Biochemist: How does a nanobody grip a site where strand backbone, greasy side chains and charges of both signs lie side by side? Our target is a TPM domain-containing protein from unclassified Candidatus Omnitrophota.

Target: MKIVRSSEPVLFFSKKEKEKILHAIEAAEGKTSGEIRVHLERKVKDDIMAHAKEVFERMGMAKTERRNGVLIFMGVKSKRFVVIGDQGIHEQVPAGFWDEVVSEMTSCFRRDEFAEGLSRGILKIGEQLAQIFPHEVGDVNELSDGISYS

Starting nanobody: QVQLVESGGGSVQAGGSLRLSCAASGSSLSSYSIGWFRQAPGKEREGVAALYGSSGSTYYANSVKGRFTVSLDNAKNTVYLQMNSLKPEDTALYYCAARGYYDDGRYIALSDPYWGQGTQVTVSA

Co-folded model of the target and the binder:
């Protein structure tokens, strides 16, 4: 079924789709001290990699104590995405892990299943984070919202 | 932005060889992780071989290990897939993909891929 989607980030996903994505973040973060965020950008600059890094830094994602933040950056007009993992997680994941995450999300995006793709990527990252950075009593969650927009 | 054009596909008998090419324009492939994917009718697209970013590491699907070799010619901005000992199950539309890649020791970042149009490989029994 073809879904007509807004190019406005806050309107790109339906309420049900936002709930699916937020539920995936919540499920993943419930098992780890790592932080996972989704950022929806209206229009991506020419260099999507530099743009995604700029957002990662602006959101304070690099300031976690264990350098275990992960950002999924998506441009809603282009439907392109970038996954960014901080040093703490990247140093400990198996070879090819990030490629597997991106491949699974890409498969869904090719079918216009964007919320499903994000949810699967989040859960895959969350499983790895749970093994490396298990949830600890007293962990501080600095999240105000799992999805951000600009 | 990078544009990718595959070539070198065709028909060959089982046991034969083909060399696929993926010529890139618009950006240098040195800034990308490059992969070859294939899609047989009625199946999902699957990864076949890849060159990961600046590490130069390679990946091969188990079904093609020892038979396929991926390589990059930076001067020609072209990636190759050498396919030897071809089998009928290798029949598929083969795609080149370029995935943005960045690793400076502080962050790892990967984008979704840019895709070529595909080139058909048909292997007869």
């Amino acid at each position: 079924m073809k879904i007509v989607r807004s190019s406005e980030p806050v309107l790109f996903f339906s309420k049900k789709e936002k709930e699916k994505i937020l539920h995936a973040i919540e499920a993943a973060e419930g098992k780890t001290s790592g932080e996972i965020r989704v950022h929806l950008e209206r229009k991506v600059k020419d260099d999507i990699m530099a743009h995604a890094k700029e957002v990662f830094e602006r959101m304070g994602m690099a300031k976690t104590e264990r350098r275990n933040g992960v950002l999924i950056f998506m441009g809603v007009k282009s439907k392109r995405f970038v996954v960014i993992g901080d040093q703490g997680i990247h140093e400990q994941v198996p070879a090819g892990f990030w490629d597997e995450v991106v491949s699974e999300m890409t498969s869904c995006f090719r079918r216009d299943e964007f919320a499903e793709g994000l949810s699967r990527g989040i859960l895959k990252i969350g499983e790895q984070l749970a093994q490396i950075f298990p949830h600890e009593v007293g962990d501080v969650n600095e999240l105000s919202d799992g999805i951000s927009y600009s | 932005q990078v544009q990718l054009v595959e070539s070198g596909g065709g028909s060959v008998q089982a046991g034969g060889s083909l060399r696929l090419s993926c010529a890139a324009s618009g950006s240098s492939l040195s800034s990308y992780s490059i992969g070859w994917f294939r899609q047989a009718p009625g199946k999902e697209r699957e990864g076949v071989a890849a060159l990961y970013g600046s590490s130069g590491s390679t990946y091969y699907a188990n079904s093609v290990k020892g038979r396929f070799t991926v390589s990059l010619d930076n001067a020609k901005n072209t990636v190759y897939l050498q396919m030897n000992s071809l089998k009928p199950e290798d029949t598929a539309l083969y795609y080149c993909a370029a995935r943005g890649y960045y690793d400076d020791g502080r962050y790892i970042a990967l984008s979704d891929p840019y895709w070529g149009q595909g080139t058909q490989v048909t292997v007869s029994a």

Structural biologist: Here it uses CDR3, which pairs with a target strand and reaches the neighbouring helices. All structures and outcomes we discuss are computed, not measured, so real binding may differ. Numbering is sequential along each chain, with no antibody scheme.

Biochemist: The binder's Leu110 pairs its backbone with the target's Val83 and rests against Trp98, Asp99 and Val102. True or false: isoleucine in place of Leu110 strengthens predicted binding.

Structural biologist: False; it is essentially unchanged, so the starting design remains the parent. Isoleucine only grazes the target's Met49, Phe81, Val82 and Val102. The thinner contacts don't explain the tie.

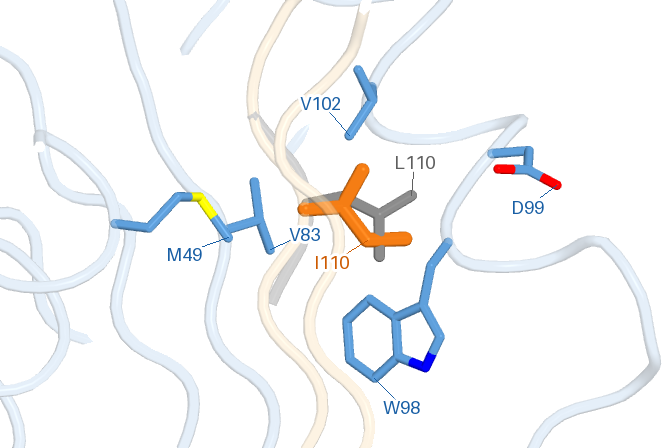
Isoleucine in place of Leu110, with the old side chain gray, the new one orange, and target residues Met49, Val83, Trp98, Asp99 and Val102 blue. These views use one predicted model apiece and draw its polar contacts as dashes; only those that persist from model to model count as bonds in the text.

Biochemist: The binder's Arg99 forms a salt bridge with the target's Asp99. Would glycine in place of Arg99 bind less well than the parent?

Structural biologist: Yes, less well, by prediction. Glycine makes no consistent contact and the nanobody shifts, suggesting that the charge pair helps position it.

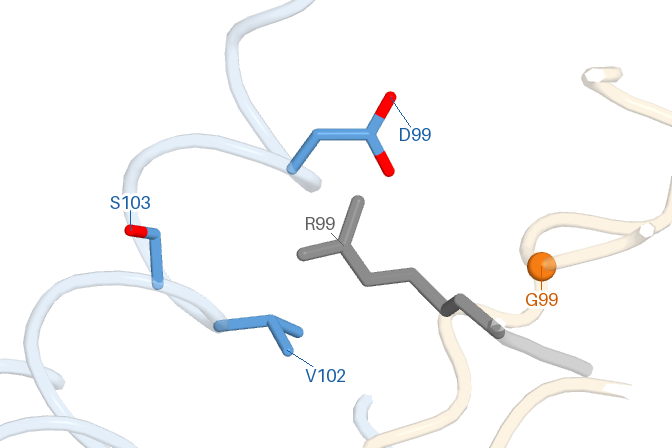
Glycine in place of Arg99, with target Asp99, Val102 and Ser103.

Biochemist: Tyr101 brushes the target's Met49. Which direction does predicted binding move with proline in place of Tyr101?

Structural biologist: Sharply downward, and no reliable bound arrangement emerges. Proline restricts the backbone and removes its amide hydrogen, which may distort CDR3.

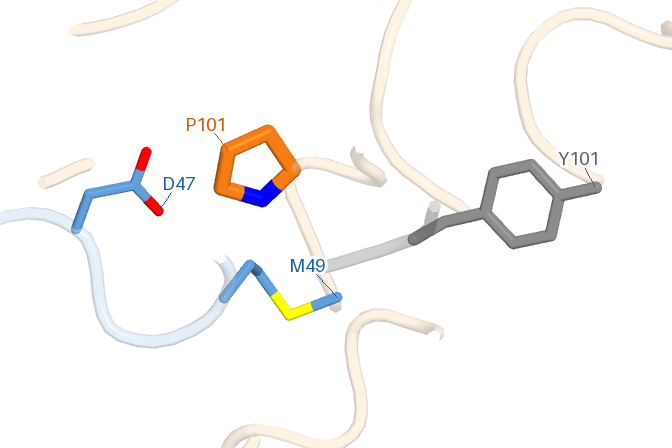
Proline in place of Tyr101, laid onto the parent's pose, with target Asp47 and Met49.

Biochemist: Ala109 lightly contacts the target's Met49, Val82, Val83 and Ile84. True or false: glutamine in place of Ala109 improves modelled binding.

Structural biologist: False; it gets much weaker, with no trustworthy placement. A long polar side chain probably cannot fit against this hydrophobic stretch.

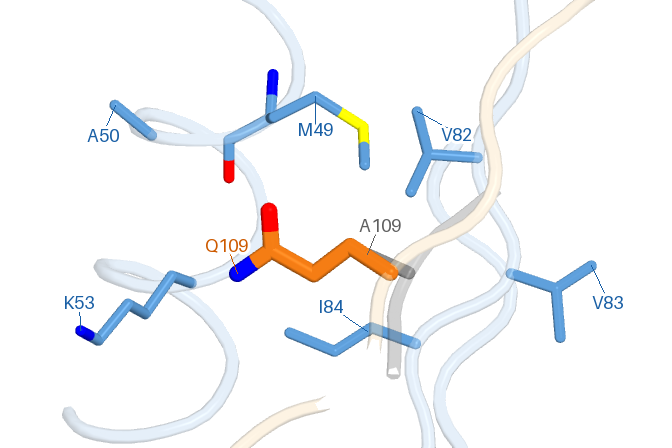
Glutamine in place of Ala109, with target Met49, Lys53, Val82, Val83 and Ile84.

Biochemist: Gly100 just reaches the target's Met49. Would isoleucine in place of Gly100 be expected to bind less well?

Structural biologist: Yes. Yet isoleucine and the binder's Tyr102 both pack against Met49, Asp104 pairs with the target's Lys53, and Arg106 hydrogen-bonds to the target's Ala62 backbone. Those gains don't explain the decline; perhaps the loop needs glycine's flexibility.

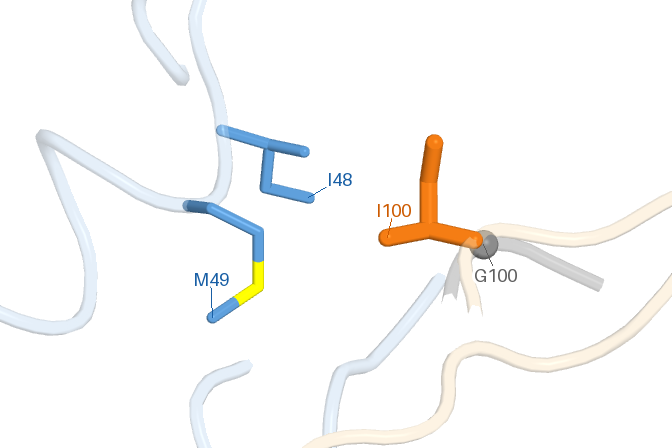
Isoleucine in place of Gly100, with target Ile48 and Met49.

Biochemist: Asp112 forms a salt bridge with the target's Arg80, and packs against and hydrogen-bonds to both Arg80 and Phe81. Where does the prediction go with isoleucine in place of Asp112?

Structural biologist: Far downward, leaving the binding mode uncertain. A hydrocarbon side chain cannot replace the carboxylate's interactions, which likely anchor this end of the loop.

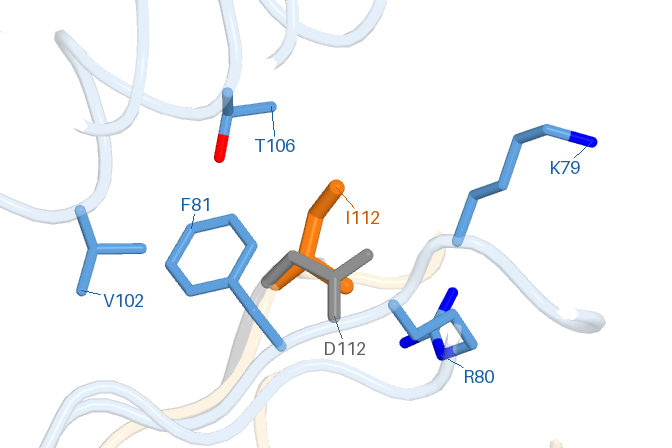
Isoleucine in place of Asp112, with target Lys79, Arg80 and Phe81.

Biochemist: Ser111 skims the target's Met49, Arg80, Phe81, Val82 and Val102. True or false: tyrosine in place of Ser111 strengthens computed binding.

Structural biologist: False; it weakens. Tyrosine pairs its backbone with Phe81 and leans on the target's Phe81 and Thr106, but accommodating the ring may strain the loop.

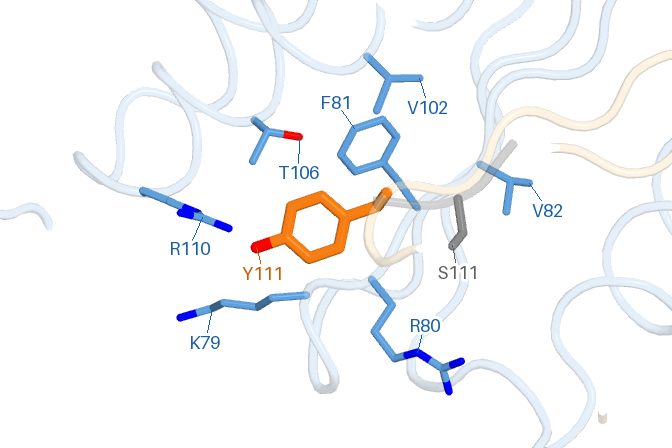
Tyrosine in place of Ser111, with target Arg80, Phe81, Val102 and Thr106.

Biochemist: Back to Asp112, partner of the target's Arg80 and Phe81. Would tryptophan in place of Asp112 bind less well?

Structural biologist: Yes, far less well in the prediction, with no dependable pose. Two differently shaped neutral replacements now point to the missing carboxylate as the likely cause.

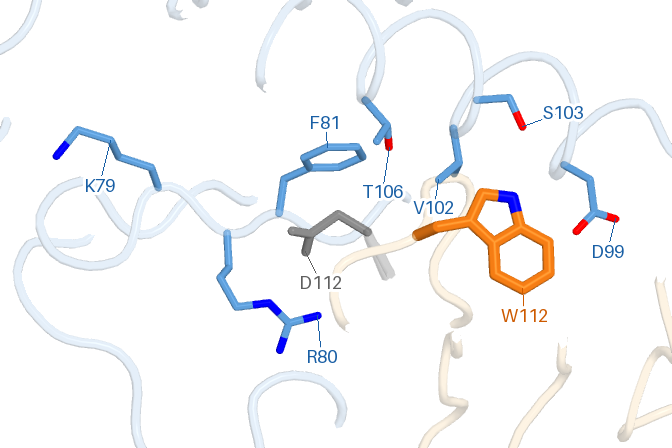
Tryptophan in place of Asp112, laid onto the parent's pose, with target Lys79, Arg80 and Phe81.

Biochemist: Tyr114 lies against the target's Arg80 and hydrogen-bonds to it. Which way does expected binding move with tryptophan in place of Tyr114?

Structural biologist: Nowhere; it stays flat, and the parent stands. Tryptophan and the binder's Ile108 now pack on the target's Met49, perhaps offsetting the lost Arg80 contact.

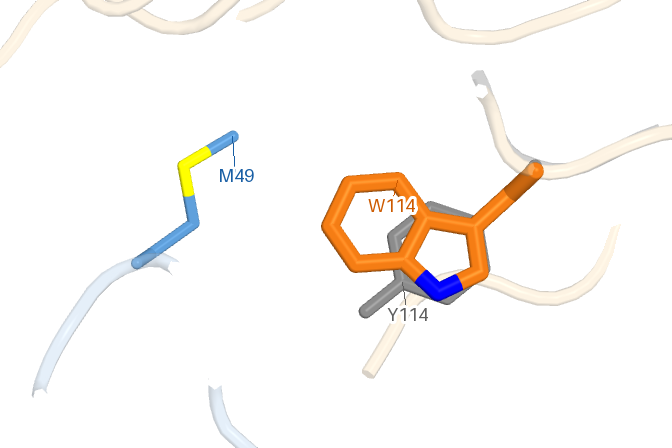
Tryptophan in place of Tyr114, with the old binder laid onto the new pose and target Met49 drawn.

Biochemist: Leu110 again contacts the target's Val83, Trp98, Asp99 and Val102. True or false: phenylalanine in place of Leu110 raises predicted affinity.

Structural biologist: False; it falls. The Val83 backbone bond and Trp98 contact survive, but packing on Asp99 and Val102 goes. Since isoleucine is tolerated with fewer contacts, the ring's bulk is the likelier problem.

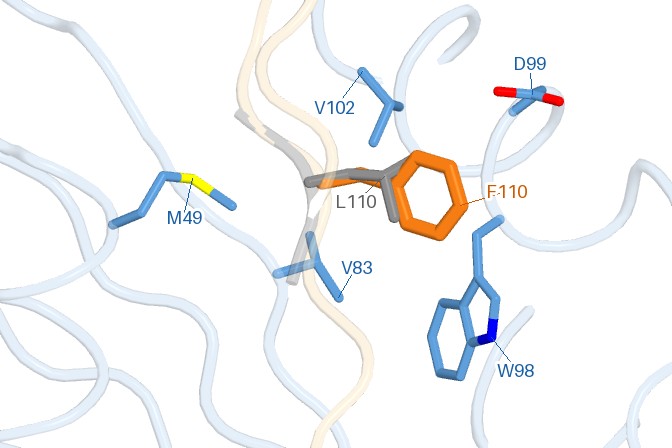
Phenylalanine in place of Leu110, with target Val83, Trp98, Asp99 and Val102.

Biochemist: Gly105 grazes the target's Gln87. Would glutamate in place of Gly105 bind less well?

Structural biologist: No, about as well by prediction, and it isn't kept. It adds a hydrogen bond to Gln87 involving backbone, while the charge apparently finds no partner.

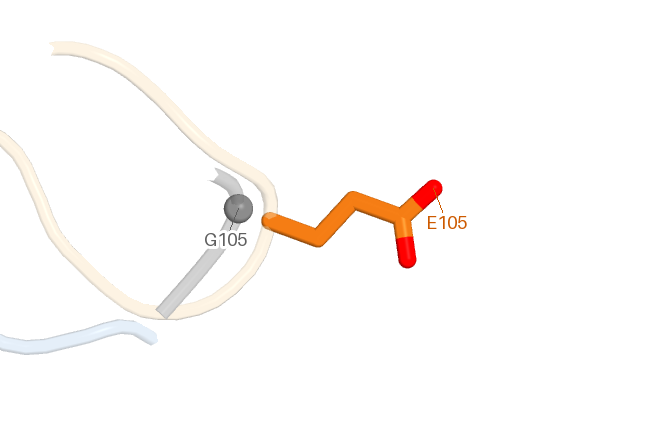
Glutamate in place of Gly105, with no target residue near enough to draw.

Biochemist: Tyr101 has only that light touch on the target's Met49. Which direction does modelled binding take with glutamine in place of Tyr101?

Structural biologist: Upward, and this design becomes the parent. Glutamine and the binder's Ile108 both settle against Met49, and the binder's Arg106 no longer sits near the target's like-charged Arg67. A slimmer, flexible side chain may let the loop seat better, without proline's backbone restriction.

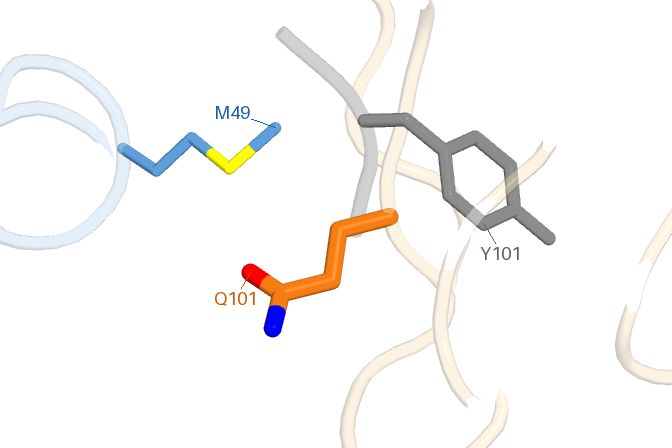
Glutamine in place of Tyr101, with target Met49.

Biochemist: In this parent, Gly105 brushes the target's Gln87 and His90. True or false: tyrosine in place of Gly105 strengthens predicted binding.

Structural biologist: False; it weakens. Tyrosine scarcely reaches the target's Gln87 and Glu91, and the nanobody moves. Hydrogen bonds form to the target's His90, Gln87 and Lys53, but the binder's Tyr52, Arg99 and Gln101 lose their packing. The ring may push the turn out of position.

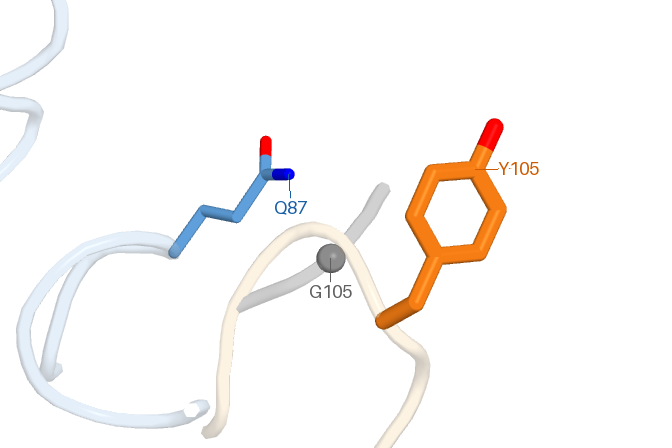
Tyrosine in place of Gly105, with target Gln87.

Biochemist: Tyr114 now sits loosely by the target's Asp47, Ile48 and Met49. Would phenylalanine in place of Tyr114 bind less well?

Structural biologist: No, it is predicted to bind better, giving us a new parent. The ring still only skims Ile48 and Met49, but the binder's Leu110 gains packing on Ile48, and Tyr107 hydrogen-bonds to the target's Asp99. Dropping the hydroxyl may suit these greasy neighbours, though the benefit looks indirect.

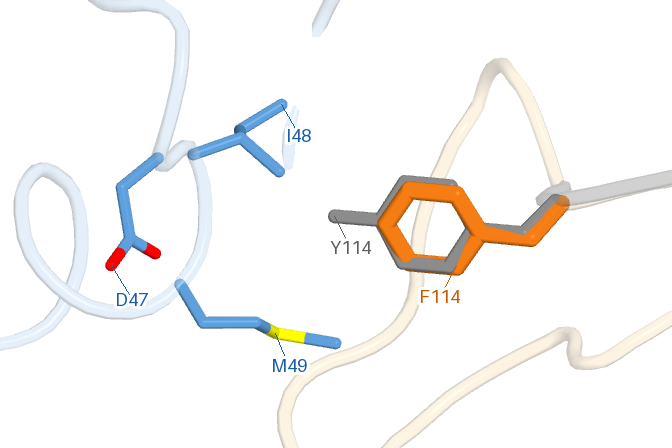
Phenylalanine in place of Tyr114, with target Asp47, Ile48 and Met49.

Biochemist: Ser111 now nestles against the target's Phe81 and hydrogen-bonds to its backbone. Where does computed binding go with tryptophan in place of Ser111?

Structural biologist: Steeply downward. Tryptophan keeps the backbone pairing and adds packing and a hydrogen bond to the target's Thr106. However, Asp112 loses its salt bridge to the target's Arg80, and the newly gained Tyr107 and Leu110 contacts disappear. As with tyrosine, bulk here probably disturbs the neighbours.

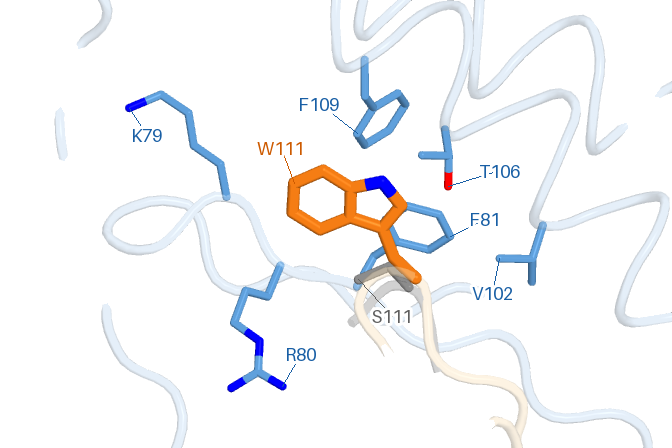
Tryptophan in place of Ser111, with target Arg80, Phe81, Val102 and Thr106.

Biochemist: The binder's Arg99 both packs and forms a salt bridge with the target's Asp99. True or false: proline in place of Arg99 improves expected binding.

Structural biologist: False; it gets weaker. Proline still touches Asp99 and the binder's Tyr52 hydrogen-bonds to it, but Leu110 loses its packing on the target's Ile48. As with glycine, the missing salt bridge is the likely cost.

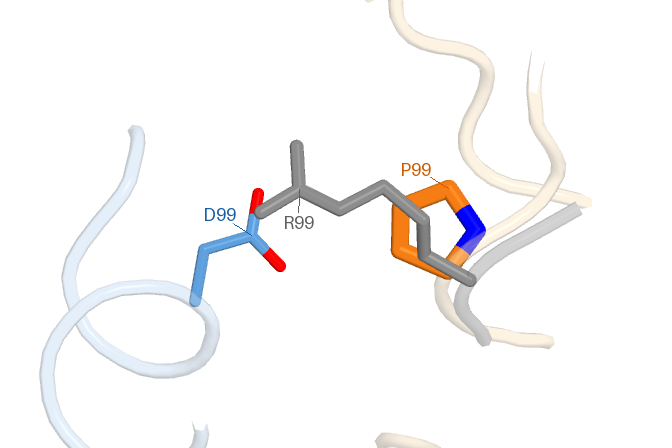
Proline in place of Arg99, with target Asp99.

Biochemist: Tyr102 rests on the target's His90. Would leucine in place of Tyr102 bind less well?

Structural biologist: Yes, according to the prediction. Leucine hardly reaches His90, and although Tyr52 gains a hydrogen bond to the target's Gly96 backbone, Tyr107 loses its bond to the target's Asp99. A flat ring probably covers histidine better.

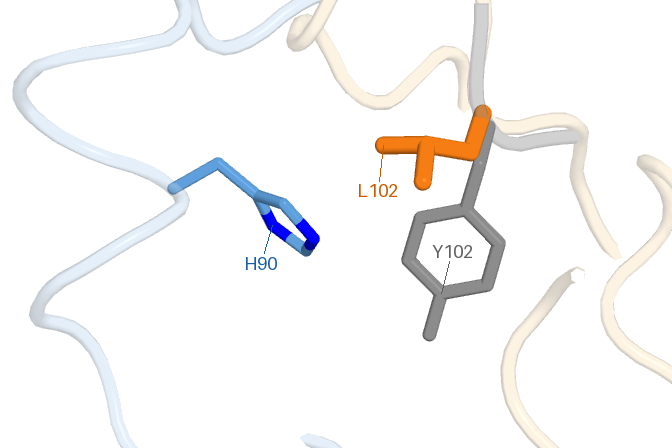
Leucine in place of Tyr102, with target His90.

Biochemist: Tyr52, in CDR2, lies against the target's Ala95 and Gly96. Which direction does predicted binding move with histidine in place of Tyr52?

Structural biologist: Downward. Histidine only grazes Gly96, and Tyr107 again loses its bond to the target's Asp99. The smaller, more polar ring seems to cover this loop poorly.

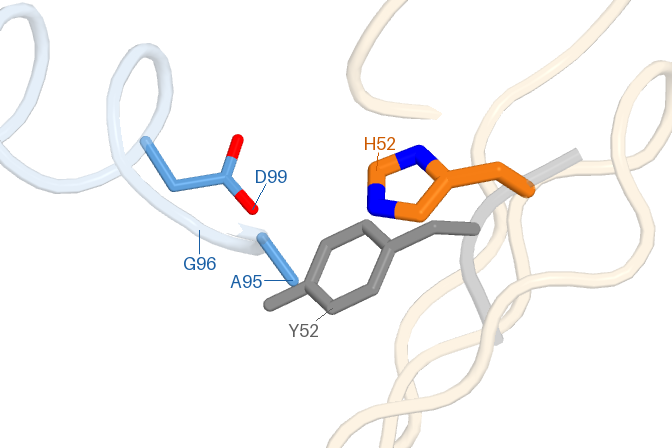
Histidine in place of Tyr52, with target Ala95, Gly96 and Asp99.

Biochemist: Which design comes out best overall?

Structural biologist: The one with two mutations, glutamine in place of Tyr101 and phenylalanine in place of Tyr114. It is predicted to bind better than the start, with a confidently modelled interface.

Final nanobody: QVQLVESGGGSVQAGGSLRLSCAASGSSLSSYSIGWFRQAPGKEREGVAALYGSSGSTYYANSVKGRFTVSLDNAKNTVYLQMNSLKPEDTALYYCAARGQYDDGRYIALSDPFWGQGTQVTVSA

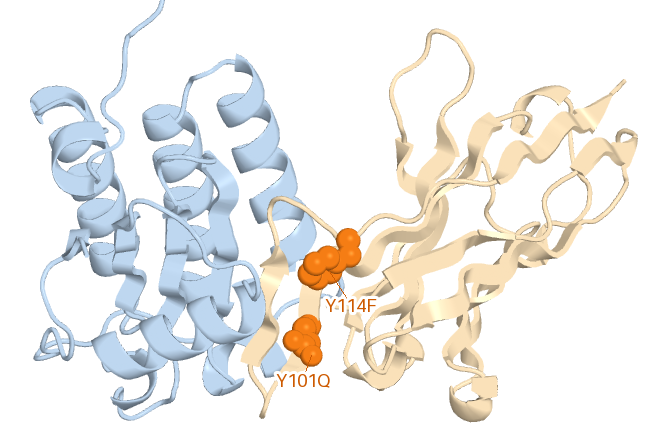
The final complex, with the target pale blue, the binder pale orange and the mutated side chains as orange spheres.

Biochemist: So what does this target want from a binder?

Structural biologist: The predictions favor a CDR3 that pairs along the target's strand. The binder's Tyr107, Ala109 and Ser111 make backbone bonds to Gly85, Val83 and Phe81 respectively, one binder position over from the starting register. Opposite charges surround that pairing: the binder's Arg99 with the target's Asp99, Asp112 with Arg80, Asp103 with Lys53, and Arg106 with Glu57. Only the first two are probed by mutation.

They also favor aliphatic Ile108 and Leu110, alongside flexible Gln101, against the target's Met49, with phenylalanine at 114 nearby. Tyrosines suit binder position 52, over the target's Ala95 and Gly96, and positions 102 and 107, by its His90.

Keep binder positions 100, 109 and 111 small. Avoid proline at 101, bulky rings at 105 and 110, and losing the charge at 99 or 112. Extra contacts at one position often fail to raise predicted binding, so judge each mutation by how the whole loop sits.